Interviewer: The target is a mobilization protein from Flavobacteriaceae: MNRKNNPKNKNITVRVNERQYWEFNEIAHSHDLSVSEWANHLLSKHKNSYGKTENKEELIEGIDLTIKKMEFICQVLEKLKSEYKTFYDKTVDLAITNMKLTEKLIELKKFKRKLQN

The starting binder is: SDAEEMRLINQAKAQNKAVAAQMDKVIDTAAKTLATIAKSNAEPDPKKKEEYKAKVKKLVKKVLKESKTLQEFLDKLIALLAKLANV

The predicted pose of the binder on its target:
Amino acid sequence: MNRKNNPKNKNITVRVNERQYWEFNEIAHSHDLSVSEWANHLLSKHKNSYGKTENKEELIEGIDLTIKKMEFICQVLEKLKSEYKTFYDKTVDLAITNMKLTEKLIELKKFKRKLQN
Amino acid sequence: SDAEEMRLINQAKAQNKAVAAQMDKVIDTAAKTLATIAKSNAEPDPKKKEEYKAKVKKLVKKVLKESKTLQEFLDKLIALLAKLANV
Repeated sequence: MNRKNNPKNKNITVRVNERQYWEFNEIAHSHDLSVSEWANHLLSKHKNSYGKTENKEELIEGIDLTIKKMEFICQVLEKLKSEYKTFYDKTVDLAITNMKLTEKLIELKKFKRKLQN
Repeated sequence: SDAEEMRLINQAKAQNKAVAAQMDKVIDTAAKTLATIAKSNAEPDPKKKEEYKAKVKKLVKKVLKESKTLQEFLDKLIALLAKLANV
């Protein structure tokens, strides 16, 4: 990569309090960097990860709610099947539907566990 | 990459909202169906009882159609989660 074609010629200003000022300087110095060099390194390294942990946690919570609602739907479809016996031609379709939703429940639980690890 | 993982997380969150909305449709239609079955069972007039049974038939077809759409939405969500597992 040719660094002369991408010079550091723009500024971003961040206001910090007294504690942050000394803390950030101490951290940067421990790595033989100025605060500006240290901050640029952190921003560059983490530019695409802001909010990732929080967004992943929100996704996991959303999947948990989906799993619980699908379990409820399966119960409701089973009740509907048992009460719809006088219309026999659709009872099999309701049972097949419930089985397919159960299969997707298993997949959601599997991938939720993988996201948690 | 972090950029790809964030993009997939956001896509999965959006798809999960679509799944949630479709689940609500299935629940609402199923609840209406169960209520209509109860009305049919309690109806003493044979003509009105058959009208309720016809309505139940239509509502069950709607539950099945909405459940098929839910399955399709779930397949999309599962595919996104599978991609996330490989990032």

Designer: Every structure and outcome here is computed, not measured.

Interviewer: I only have budget for variants that improve binding. Does N16Y with V63I qualify?

Designer: It doesn't; predicted binding is flat. Binder Tyr16 rests against target Gly62 and Thr66, giving up asparagine's hydrogen bonds to both, while binder Ile63 only grazes target Leu77 and Leu80. Only improvements carry forward, so the start remains the running best.

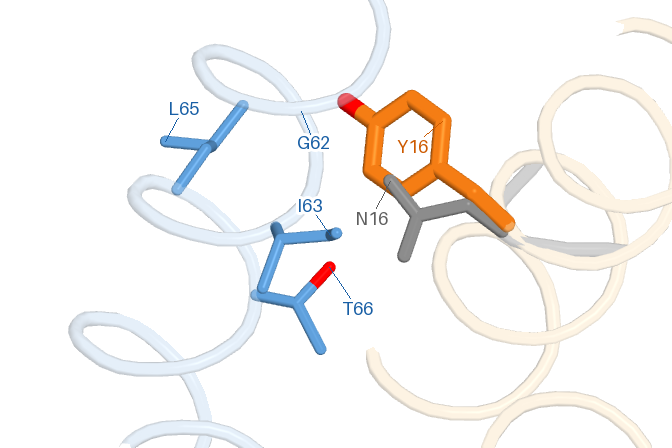
N16Y beside target Gly62 and Thr66, with the old side chain gray, the new one orange and target residues blue. Only one of the repeated predictions is pictured each time, with dashes for its possible hydrogen bonds; the text counts only contacts that most of the models share.

Interviewer: Would you keep the M6N, I27F variant or drop it?

Designer: Either way; modelled binding doesn't shift. Binder Asn6 trades packing against target Gly51 and Lys52 for a hydrogen bond to Asn55. Binder Phe27 keeps target Phe72 but exchanges Ile73 for Val76.

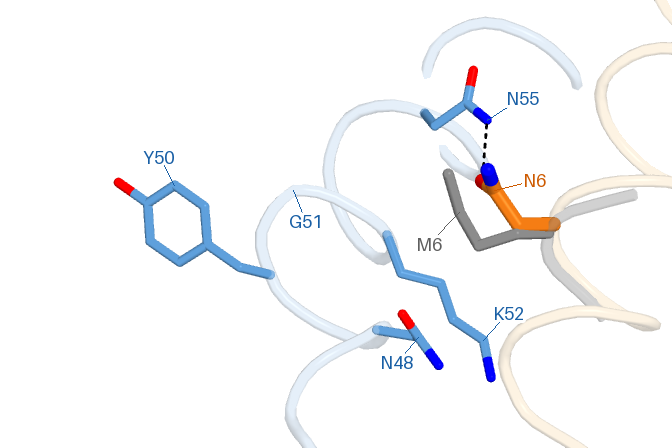
M6N near target Gly51, Lys52 and Asn55.

Interviewer: How would M23Q with A30P change engagement with the target?

Designer: Predicted engagement is unchanged. Binder Gln23 preserves methionine's packing and adds a hydrogen bond to target Thr66's backbone. Binder Pro30 meets target Val76, though proline's tendency to strain helices may offset that.

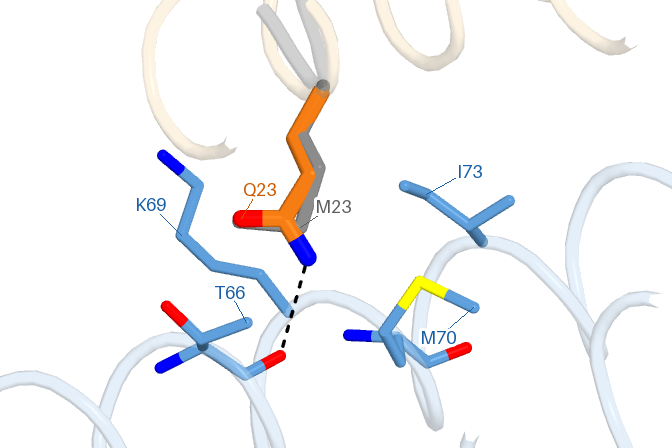
M23Q among target Thr66, Lys69, Met70 and Ile73.

Interviewer: Do M23E, A30I and Q71E earn a place in my budget?

Designer: They don't; computed binding is level. Binder Glu23 forms a salt bridge with target Lys69, binder Ile30 reaches target Val76 and Leu77, and binder Glu71 keeps glutamine's neighbours. These contacts don't explain the tie.

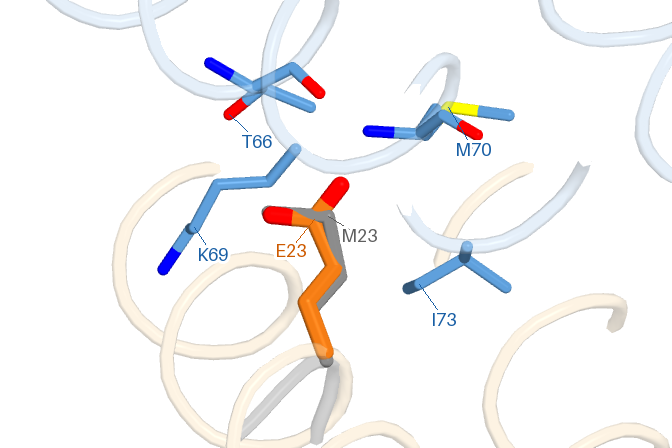
M23E with target Thr66, Lys69 and Met70.

Interviewer: Keep or drop D2S, I9R and M23R?

Designer: Drop them; predicted binding suffers. Binder Ser2 loses the salt bridge to target Lys52, although binder Arg9 hydrogen-bonds to that lysine's backbone. Binder Arg23 puts positive charge beside target Lys69. Repulsion may contribute, but no mutation is isolated.

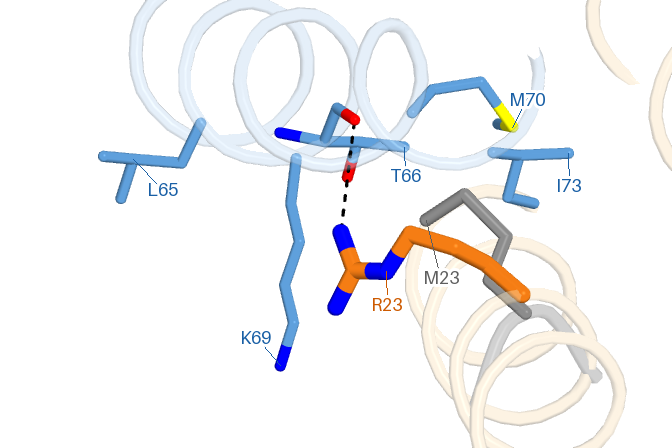
M23R beside target Lys69, Met70 and Ile73.

Interviewer: What do K13R and I78L do to engagement?

Designer: They leave modelled engagement unchanged. Both conserve the chemistry: binder Arg13 retains the hydrogen bond to target Asn55 and salt bridge with Glu58, while binder Leu78 covers isoleucine's patch plus target Leu108.

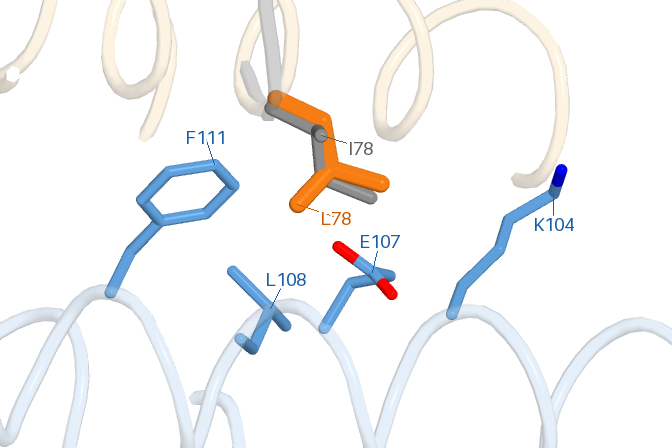
I78L against target Lys104, Glu107, Leu108 and Phe111.

Interviewer: Does the V60L, L64F, L81Y variant qualify for funding?

Designer: It doesn't; predicted binding goes down. Binder Leu60 adds target Lys90 and Leu94, binder Tyr81 adds target Leu108, and binder Phe64 keeps the same partners. However, the binder's Asp2, Ala3 and Glu5 lose packing, so extra bulk may unsettle its N-terminal end.

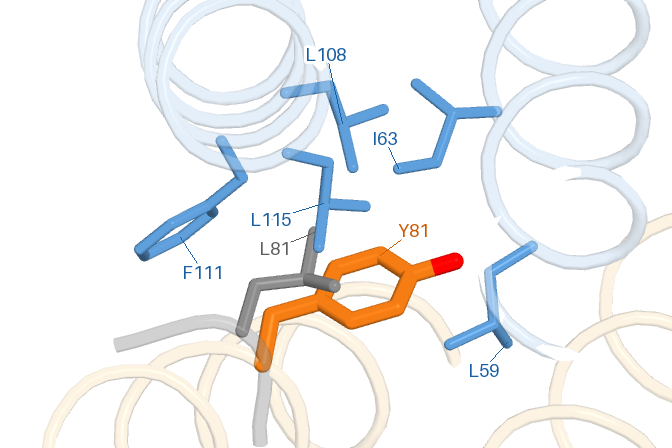
L81Y near target Ile63, Leu108 and Phe111.

Interviewer: Would you keep V60F, L74W and L81Y?

Designer: Drop them; computed binding suffers. Each aromatic touches more of the target, with binder Trp74 adding target Thr66, Leu105 and Leu108. Yet the same N-terminal packing disappears, suggesting that local gains cost fit elsewhere.

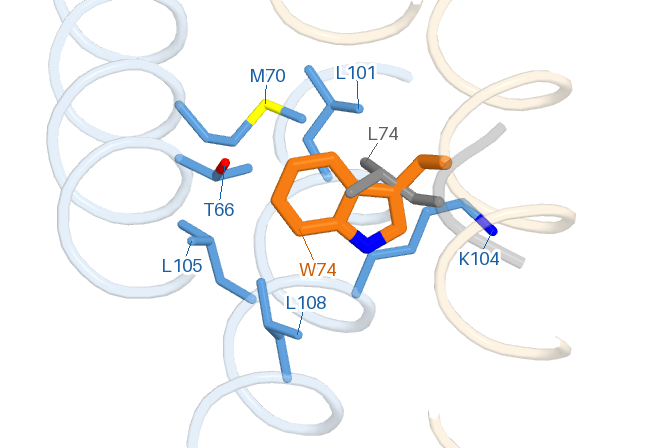
L74W among target Thr66, Met70, Lys104 and Leu108.

Interviewer: How would K61Y with L74F affect engagement?

Designer: Expected engagement stays the same. Binder Tyr61, like the lysine, finds no lasting partner. Binder Phe74 keeps target Met70 and Lys104 and adds Thr66, so this ring seems tolerated.

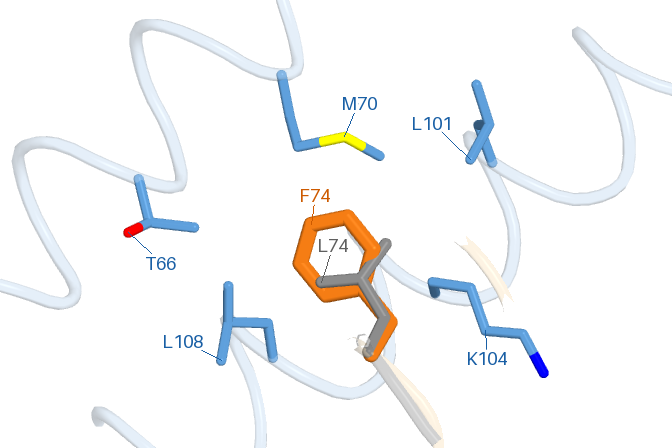
L74F beside target Thr66, Met70 and Lys104.

Interviewer: Is M6Q with I27K worth my budget?

Designer: No; predicted binding is flat. Binder Gln6 gains a hydrogen bond to target Asn55, but binder Lys27 loses target Ile73, and some N-terminal packing goes too.

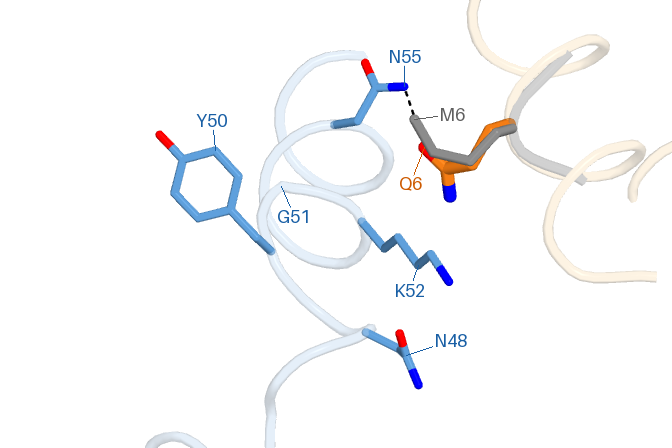
M6Q near target Lys52 and Asn55.

Interviewer: Keep or drop D24S, V63I and D75G?

Designer: Either way; modelled binding holds steady. Binder Ser24 and Gly75 give up salt bridges to target Lys69 and Lys104 respectively, and binder Ile63 makes only glancing contact. Those bridges appear dispensable here.

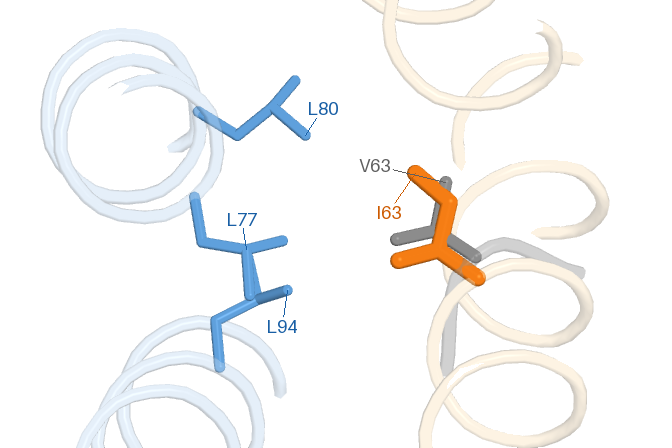
V63I near target Leu77, Leu80 and Leu94.

Interviewer: How would N16D, M23E and V56A change engagement?

Designer: They strengthen predicted engagement, making this the running best. Binder Glu23 keeps methionine's packing while adding a salt bridge to target Lys69 and a hydrogen bond to Met70's backbone. Binder Asp16 still hydrogen-bonds to target Thr66. The smaller binder Ala56 largely withdraws from target Tyr84 and Phe87, and binder Ile37 now meets that tyrosine. M23E also appears in a tied round, so it cannot take sole credit.

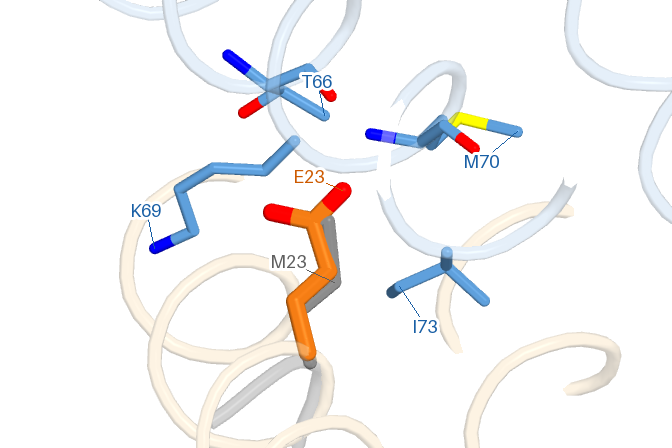
M23E among target Thr66, Lys69, Met70 and Ile73.

Interviewer: On that background, do S40F, I78Y and A82V qualify?

Designer: They don't; computed binding is flat. Binder Phe40 settles against target Phe87 and binder Val82 stays on target Phe111. However, binder Tyr78 loses target Lys104, and binder Glu23 loses its salt bridge, perhaps cancelling any gain.

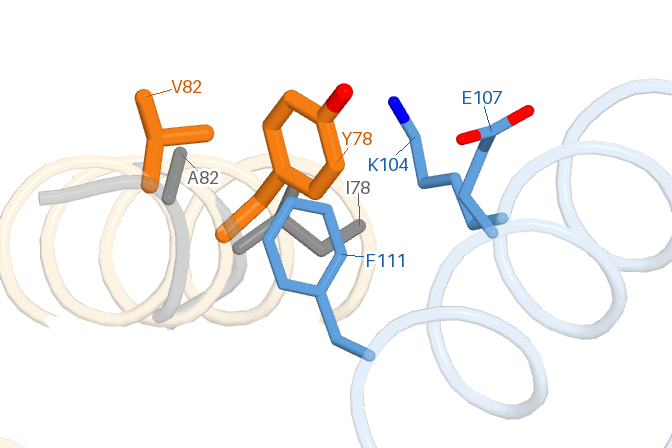
I78Y and A82V beside target Lys104, Glu107 and Phe111.

Interviewer: Would you keep K13Y with L81H?

Designer: Drop it; predicted binding suffers. Binder Tyr13 forfeits the hydrogen bond to target Asn55 and salt bridge with Glu58. The more polar binder His81 leaves target Ile63 and touches Lys114. Either mutation could be responsible.

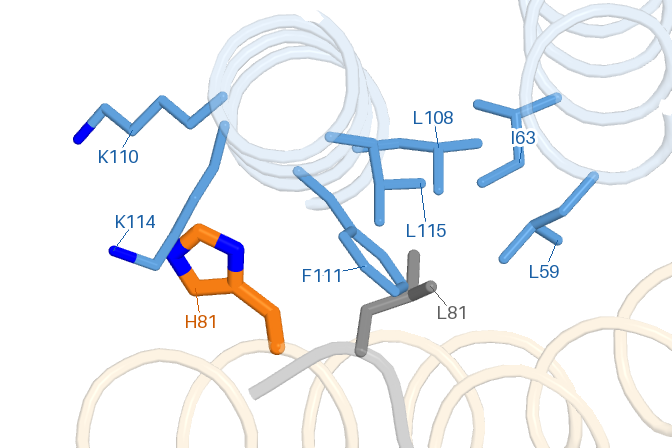
L81H among target Ile63, Phe111 and Lys114.

Interviewer: What happens to engagement with I9K, K13E and L74Y?

Designer: Modelled engagement weakens. Binder Lys9 and Glu13 both lose their hold, possibly repelled by target Lys56 and Glu58 respectively, and binder Asp2 loses its salt bridge. Binder Tyr74 exchanges target Lys104 for Leu101.

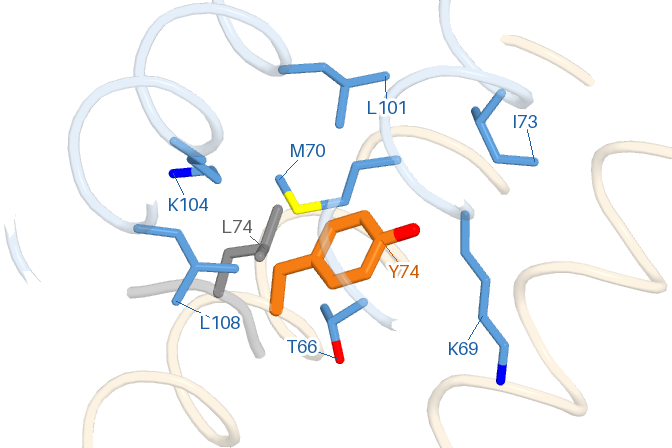
L74Y near target Met70, Leu101 and Lys104.

Interviewer: Does L34F with T36M make the budget?

Designer: It doesn't; expected binding is level. Binder Phe34 adds target Val76 to leucine's contacts, but binder Ile37 loses target Glu83. Binder position 36 has no stable partner before or after.

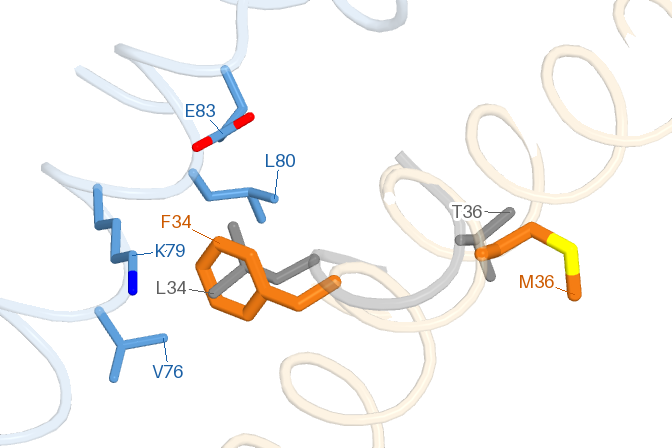
L34F and T36M with target Val76, Lys79, Leu80 and Glu83.

Interviewer: Keep or drop E5Y with A82M?

Designer: Either way; predicted binding doesn't shift. Binder Tyr5 still lies against target Lys52, without glutamate's salt bridge, and binder Met82 touches target Phe111 just as alanine does.

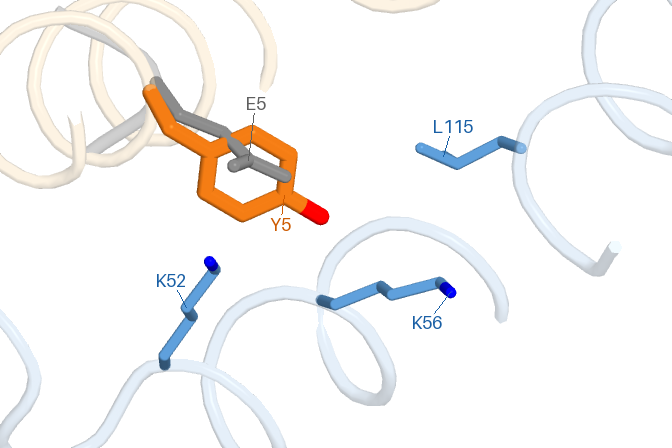
E5Y near target Lys52 and Lys56.

Interviewer: How would A30I with S40F change engagement?

Designer: They strengthen predicted engagement and carry forward. Where alanine only brushes target Val76, binder Ile30 covers the hydrophobic patch of target Val76, Leu77 and Leu80. Binder Phe40 turns serine's marginal contact with target Phe87 into aromatic packing. Better burial is a plausible reason, though each mutation also appears in a tied round and neither is isolated.

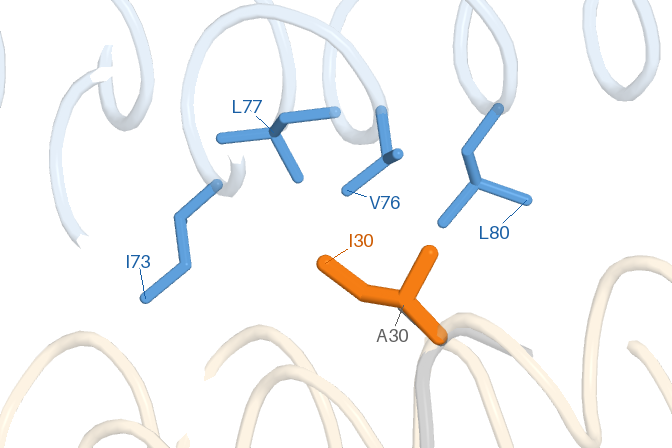
A30I against target Val76, Leu77 and Leu80.

Interviewer: Which design is best overall?

Designer: The one carrying N16D, M23E, A30I, S40F and V56A, predicted to bind far better than the start, with a confidently modelled interface: SDAEEMRLINQAKAQDKAVAAQEDKVIDTIAKTLATIAKFNAEPDPKKKEEYKAKAKKLVKKVLKESKTLQEFLDKLIALLAKLANV

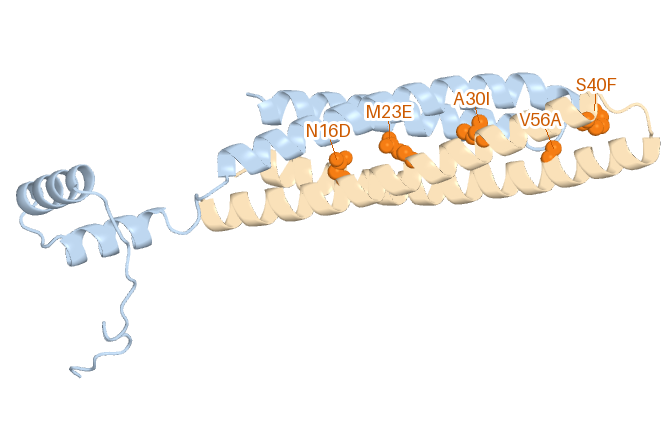
The whole final complex, with the target pale blue, the binder pale orange and side chains that differ from the start as orange spheres.

Interviewer: What does this target want from a binder?

Designer: The predictions favor complementary polar groups early in the binder's first helix: Asp2 facing target Lys52, lysine or arginine at 13 facing target Glu58, Asp16 facing target Thr66, and Glu23 facing target Lys69. Farther along, they favor hydrophobic coverage, with binder Ile30 on the patch around target Leu77 and binder Phe40 on target Phe87.

On the binder's second helix, they favor modest nonpolar side chains: Ala56, Val60 against target Tyr84, Leu74 against target Met70, and Ile78 and Leu81 around target Phe111.

Because mutations come in groups, the cautions are inferences. Avoid placing like charges together, removing the positive charge at binder position 13, or putting tyrosine or histidine at 81. Check the whole interface too, since a larger side chain can gain neighbours while the binder's N-terminal end loses them.